# Minibinder design against an ATP-cone domain-containing protein

The target is an ATP-cone domain-containing protein from the Microgenomates group.

Target sequence, possibly one domain of the protein: MEIQVRKRDGNLEPWSYDKLVAAIGKAGIPVQEAEEIASSVQSWAQQSAVDGNIDSTQIRDKVIEALKSQFPSESRNFETYKKE

Starting binder: MRKYLTWKQVKEKIEDKEALKILKKAIKKAKEINKNVKGEGEFLKYEEEYEDYTLEVAANKKNLVFYLTSKKYSYLLQQHIKTGLFELYIAKNQ

A model of the two together, with the target as the first chain:
């Protein structure tokens, strides 16, 4: 059961839990909280993917939602890290 | 449970010696910059490129944040400013 992430340019890349943890932590979220948020978002993505695909913007929005109450400043500064 | 590391423990977890050299220099530079900044500029951020690595550095009131990417691994290193202790996450690149 593989999820593909649809990037803004239309390209697909495989789901990466590690990449999501790193992106959240890069925004300043402590690593352990970043891991917990990434785990929650991964569970949501597995339930929400359409034909195994999920948009990167949906992932970003879900992370922002998870951050709102505990990390409000960081939720506004969050960006999904991607190498290219 | 939160796992805080000393610098010695960080060195034990990162096998890539070049990555360690870059991170060590980045920690010194970020501390100097953060010391001279009065805390405004909500999120101090800069980026440096090396031959085989990209480094992103950010600082806020609580943490220095270092994100170092190579072909094989990405290293997320955070240093808590009050204690000087670290958190580290190593991601394998695909």
């Amino acid at each position: 059961m593989e999820i593909q992430v649809r990037k803004r340019d239309g390209n697909l890349e495989p789901w990466s839990y590690d990449k999501l943890v790193a992106a959240i932590g890069k925004a300043g979220i402590p690593v352990q909280e970043a891991e917990e948020i990434a785990s929650s978002v991964q569970s949501w993505a597995q339930q929400s993917a359409v034909d195994g695909n999920i948009d990167s913007t949906q992932i970003r929005d879900k992370v922002i939602e998870a951050l709102k109450s505990q990390f409000p400043s960081e939720s506004r500064n969050f960006e999904t890290y991607k190498k290219e | 449970m939160r796992k805080y590391l000393t610098w010695k423990q960080v060195k034990e977890k990162i096998e890539d010696k070049e990555a360690l050299k870059i991170l060590k220099k980045a920690i010194k530079k970020a501390k100097e910059i953060n010391k001279n900044v009065k805390g405004e500029g909500e999120f101090l951020k800069y980026e440096e490129e090396y031959e085989d690595y990209t480094l992103e550095v950010a600082a806020n009131k609580k943490n220095l944040v270092f994100y170092l990417t190579s072909k094989k691994y990405s290293y997320l290193l955070q240093q808590h400013i009050k204690t000087g202790l670290f958190e580290l996450y190593i991601a394998k690149n695909q």

Every structure and binding outcome here is a computer prediction, not a measurement.

## The central strands

The first mutant combines Y67D, Q78W and Y89L on binder strands 3, 4 and 5. Y67 rests on target A22 and K26, Q78 hydrogen-bonds to the target backbone at G25, I29 and V31, and Y89 covers target D18, V21, V31 and E35. The predicted grip is far looser. No reliable pose emerges, so no single replacement can be blamed.

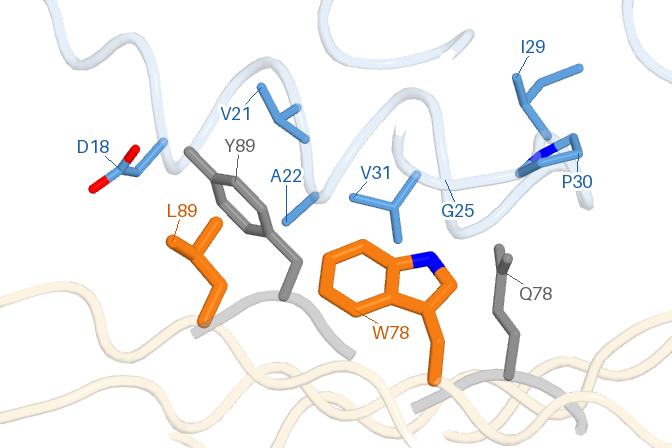
Q78W and Y89L near target D18, V21, G25 and V31, with old side chains gray, new ones orange and target residues blue. Each close-up shows one of several predicted models, with close polar atoms joined by dashes; the description keeps to bonds found in a majority of the models.

E87M replaces a strand 5 glutamate that touches target V31 and hydrogen-bonds to its backbone. Predicted binding improves, and this mutant becomes the running best. Methionine lies against target P30 and V31, suggesting that covering this nonpolar patch is worth more than the hydrogen bond.

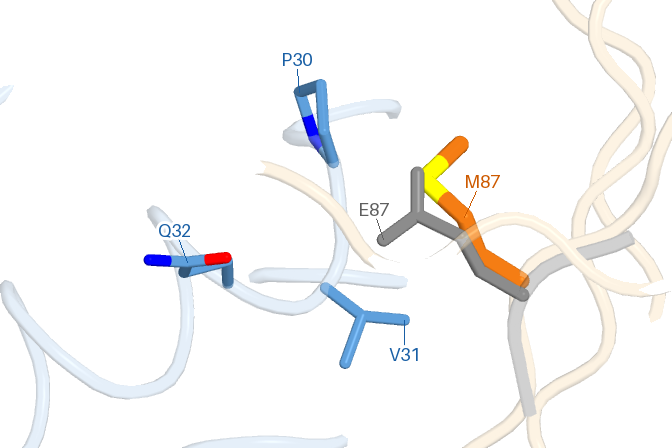
E87M beside target P30, V31 and Q32.

L88Y and N93Q change a strand 5 residue that grazes target V31 and a loop residue without lasting contact. The target is expected to find this mutant a looser partner. Neither position gains or loses contacts, leaving the decline unexplained.

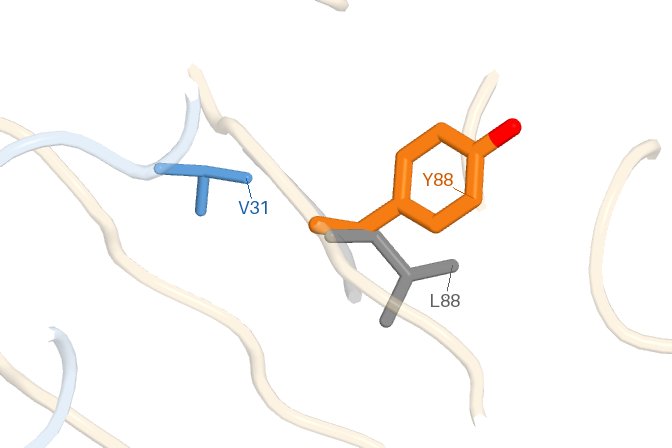
L88Y near target V31.

R2Y, Y89D and K92T replace a loop arginine salt-bridged to target E33, the tyrosine hydrogen-bonded to target D18, and a strand 5 lysine at that aspartate's edge. In the model, they strongly disfavor complex formation. No dependable pose results, though an aspartate facing target D18 and E35 could be repelled.

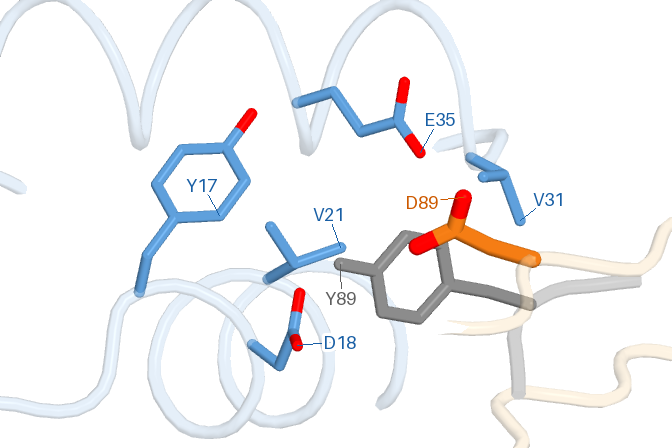
Y89D among target D18, V21, V31 and E35.

Q78T, L88M and K92F alter the backbone-binding glutamine and two marginal strand 5 contacts. The mutant is predicted to be sharply affinity-lowering. T78 keeps only the contact with target P30, so threonine may be too short to reach the backbone, although its effect is not isolated.

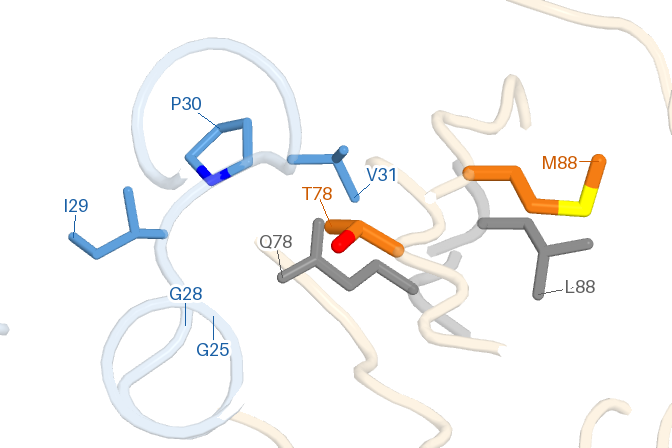
Q78T and L88M near target G25, I29, P30 and V31.

M1N and N63Q change residues that skim target Q32 and G28, respectively, while Y67D removes the ring on target A22 and K26. The modelled grip is about the same, and the running best stays. Q63 hydrogen-bonds to the target's G28 backbone, and D67 forms a salt bridge with target K26, perhaps offsetting the lost ring.

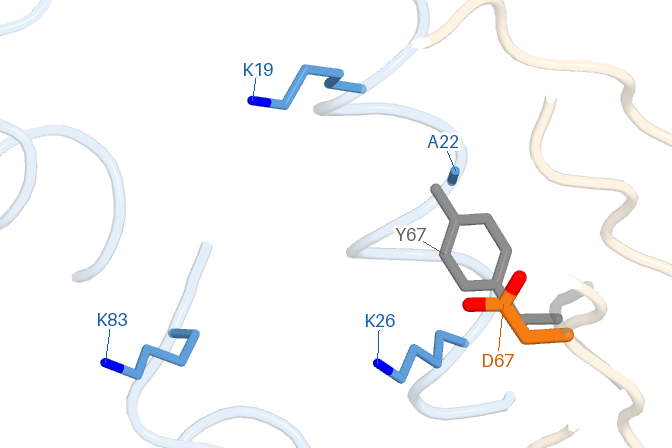
Y67D near target A22 and K26.

## The acidic patch and the binder's loops

Y89R exchanges the tyrosine spanning target D18, V21, V31 and E35. When it enters the running best, predicted binding declines. Arginine pairs with both acids, but binder R2 trades its salt bridge to target E33 for one to E35, and binder R2 and M87 both leave target P30. That rearrangement may cancel the benefit.

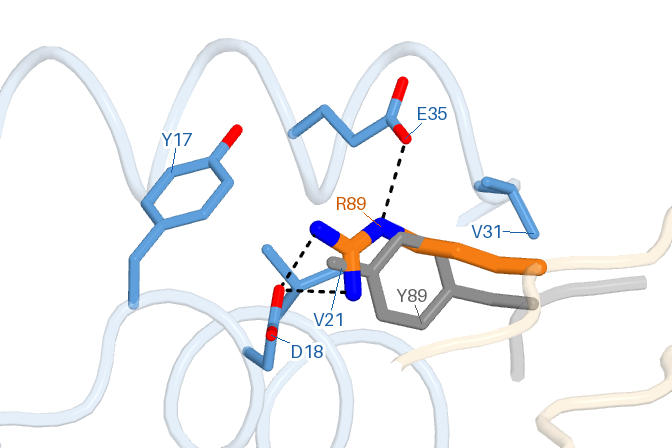
Y89R among target D18, V21, V31 and E35.

G41S replaces a loop glycine that brushes target N77. The target is expected to find this an essentially unchanged partner, and the replacement is not kept. Serine makes no persistent contact.

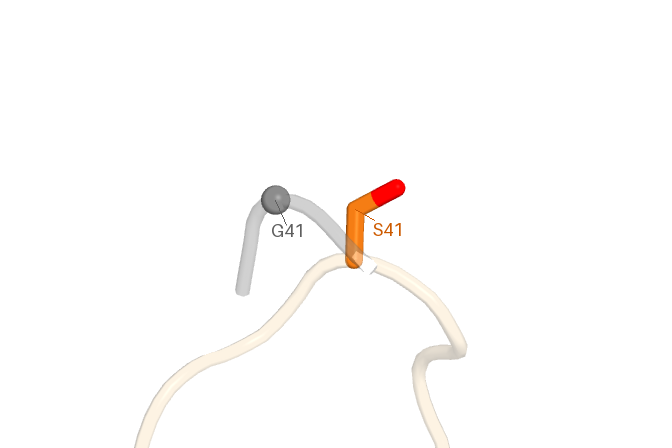
G41S, with the old binder laid onto the new pose.

N34H, in helix 2 and out of contact, comes with G41D near target N77 and Y89R at the acidic patch. Together they are predicted to favor complex formation, and all three join the running best. R89 again bridges target D18 and E35, while binder N60 gains hydrogen bonds to target E74 and the G28 backbone. Since Y89R alone does worse, one or both companions apparently help, but neither has a steady contact to explain how.

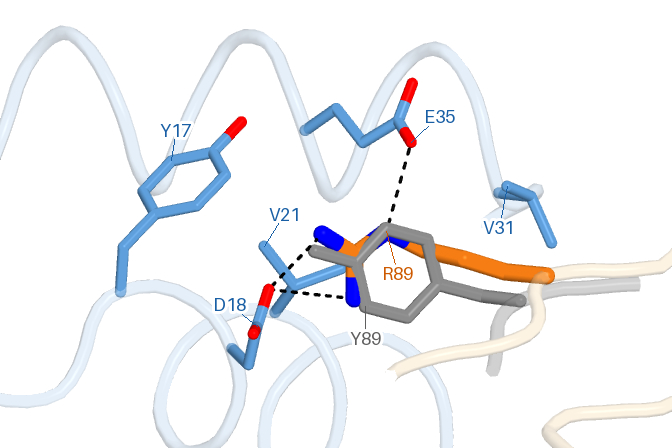
Y89R with target Y17, D18, V21, V31 and E35.

K61L replaces a loop lysine with no stable target contact. It is computed to be strongly affinity-lowering. The model finds no convincing pose, and the contacts offer no explanation; an effect on the loop's shape is one possibility.

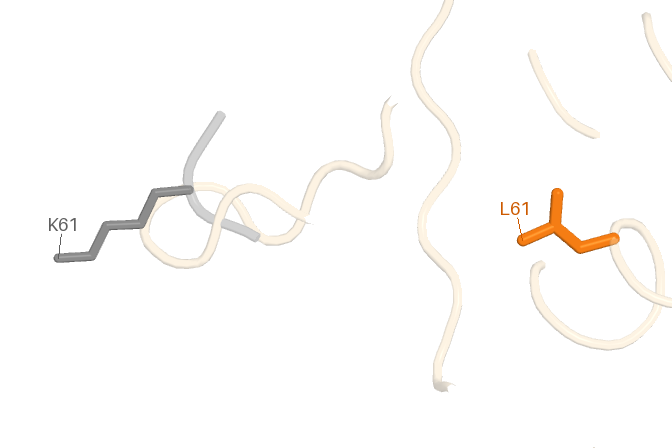
K61L, with the mutant laid onto the earlier design's pose.

## Around target K26 and the following loop

V65Q and K92E change the strand 3 valine against target K26 and the lysine bordering target D18. The predicted grip is far weaker, with no trustworthy pose. Either a polar group in a packed site or an acid near target D18 could be responsible.

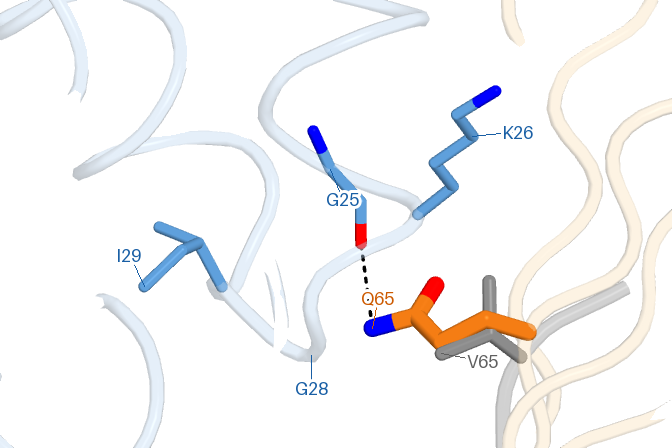
V65Q near target G25, K26, G28 and I29.

R2Y and V65L replace the arginine on target P30 and E33 and the valine on target K26. Computed binding falls steeply. Y2 moves to target V31, Q32 and E35, and L65 reaches target G25 as binder L76 loses it. The missing salt bridge or crowding by leucine may account for the fall.

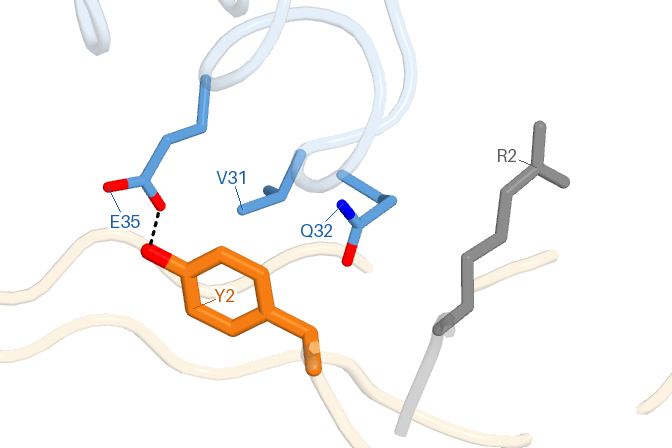
R2Y near target V31, Q32 and E35, with the old binder laid onto the new pose.

Y67W enlarges the ring lying on target A22 and K26. The target is expected to find this mutant a looser partner. Tryptophan keeps both contacts, but amid other shifts binder N60 loses target G28 and binder K45 loses target Y81. The extra bulk may disturb how the binder sits.

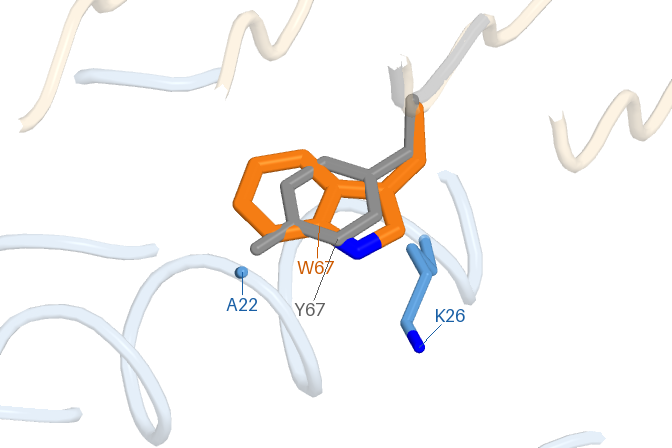
Y67W against target A22 and K26.

K3L, N60T and Q78M alter a loop lysine grazing target Q32, the loop asparagine bonded to target G28 and E74, and the backbone-binding glutamine. Modelled complex formation is about unchanged, and none is carried forward. The hydrogen bonds at 60 and 78 vanish, but M78 lies along target G25, I29, P30 and V31, so its packing may compensate.

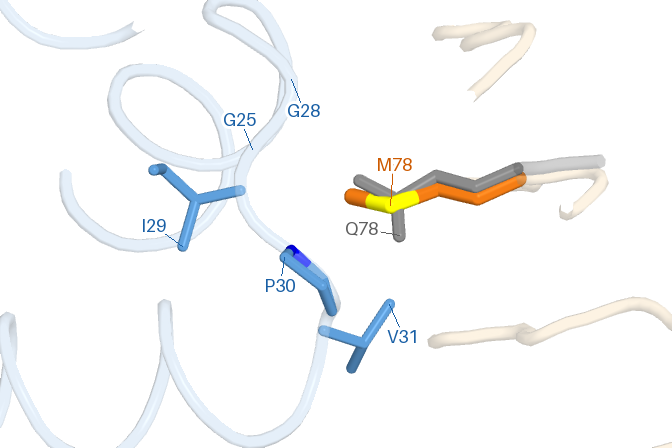
Q78M beside target G25, I29, P30 and V31.

A58F and N60Y replace a strand 2 alanine that scarcely reaches target K26 and Y81, and the asparagine on target G28 and E74. The pair is predicted to be affinity-enhancing and enters the running best. F58 presses on target K26 and Y81, while Y60 covers target K26, A27, G28 and N77 and hydrogen-bonds to the K26 backbone. Binder D41 also gains a salt bridge to target R76. The rings probably fill spare room, though their contributions cannot be separated.

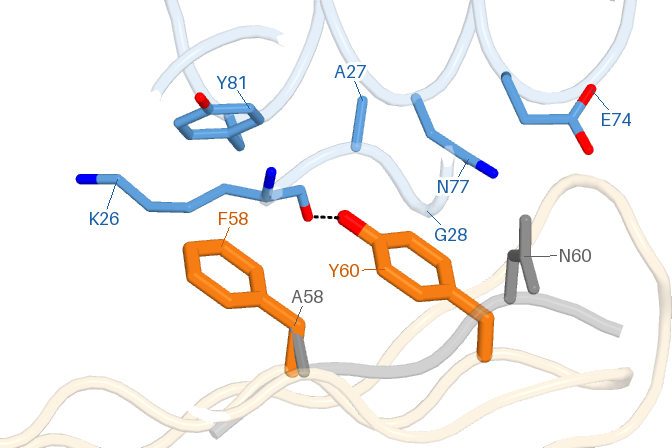
A58F and N60Y among target K26, A27, G28, N77 and Y81.

K3H, V65D and L76Y change the lysine near target Q32, the valine on target K26 and a strand 4 leucine on target G25. The modelled grip is much looser, and no credible pose is found. Burying a charge at 65 or forcing a large ring against the target helix at 76 could each be costly.

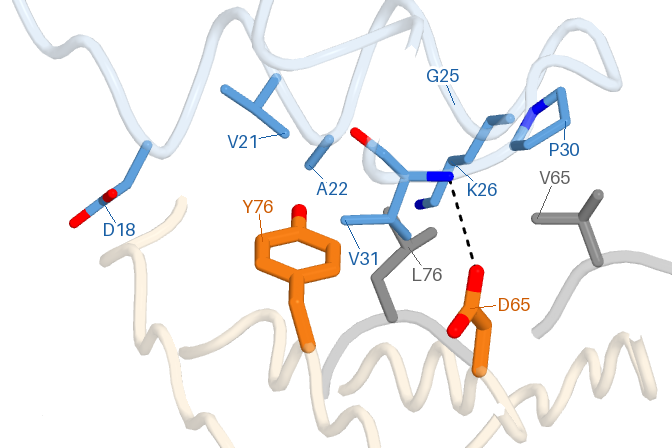
V65D and L76Y near target V21, A22, G25 and K26.

E56W and Y60R remove strand 2's salt bridge to target K26 and the tyrosine over target K26 through G28. Predicted binding declines sharply. W56 leans on target K26 and R60 pairs with target E74, but the pose shifts and binder R2 loses target P30 and E33. The new contacts seem a poor trade for the old.

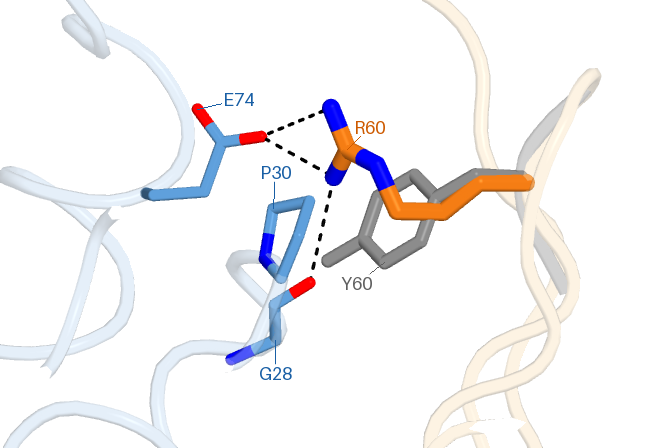
Y60R near target G28, P30 and E74, with the old binder laid onto the new pose.

## Strand 5 against target V31

Q79Y changes a strand 4 residue without steady contact, while M87E and R89Y restore the starting residues in place of the methionine on target P30 and V31 and the arginine bridging target D18 and E35. The target is expected to find this a looser partner. E87 and Y89 recover their original hydrogen bonds, but the salt bridges at 89 are gone. The decline fits the earlier preference for methionine at 87 without isolating it.

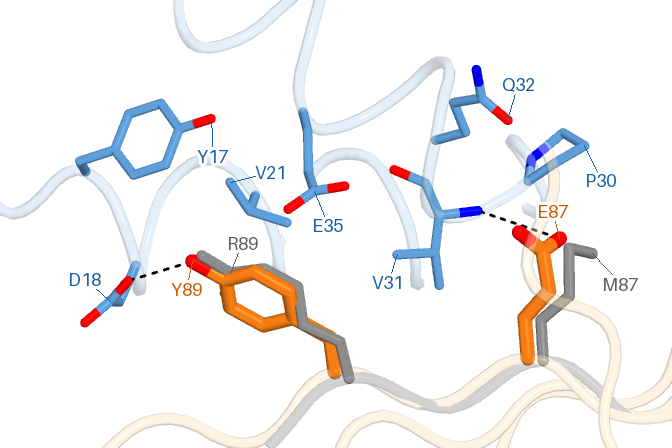
M87E and R89Y near target D18, P30, V31 and E35.

M87Q and R89F replace the same methionine and arginine, on the target's nonpolar patch and acid pair. They are predicted to disfavor complex formation strongly. Q87 bonds to the target's V31 backbone but misses P30, and F89 fills its site without polar bonds, which may leave the target's acids poorly satisfied.

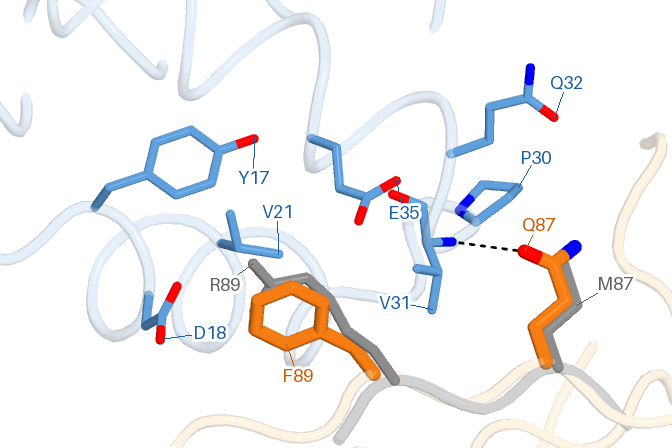
M87Q and R89F near target D18, P30, V31 and E35.

## The whole interface

The overall best design carries N34H, G41D, A58F, N60Y, E87M and Y89R. It is predicted to bind far better than the start, with a confidently modelled interface.

Its sequence: MRKYLTWKQVKEKIEDKEALKILKKAIKKAKEIHKNVKGEDEFLKYEEEYEDYTLEVFAYKKNLVFYLTSKKYSYLLQQHIKTGLFMLRIAKNQ

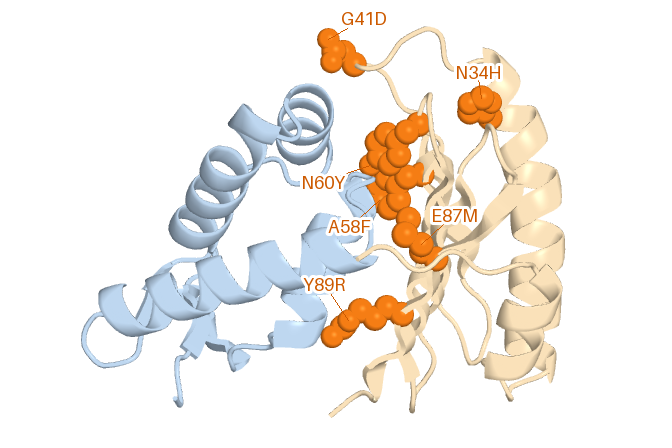
The final complex, with the target pale blue, the binder pale orange and side chains that differ from the start as orange spheres.

The predictions favor surrounding target K26 with an acid at binder position 56, aromatic rings at 58 and 60, valine at 65 and tyrosine at 67. Along the target stretch from G25 to V31, they favor a long, unbranched side chain at 78, with glutamine bonding to the backbone, and methionine at 87. Charge pairs complete the interface: binder R2 with target E33, binder D41 with target R76, and binder R89 with target D18 and E35. Arginine at 89 depends on context, arriving with a gain only alongside N34H and G41D.

The clearest things to avoid are leucine at 61 and tryptophan at 67, each unfavorable alone. Evidence from combined replacements also argues against losing binder R2 or E56, substituting V65, putting threonine or tryptophan at 78, and placing an acidic or purely nonpolar residue at 89.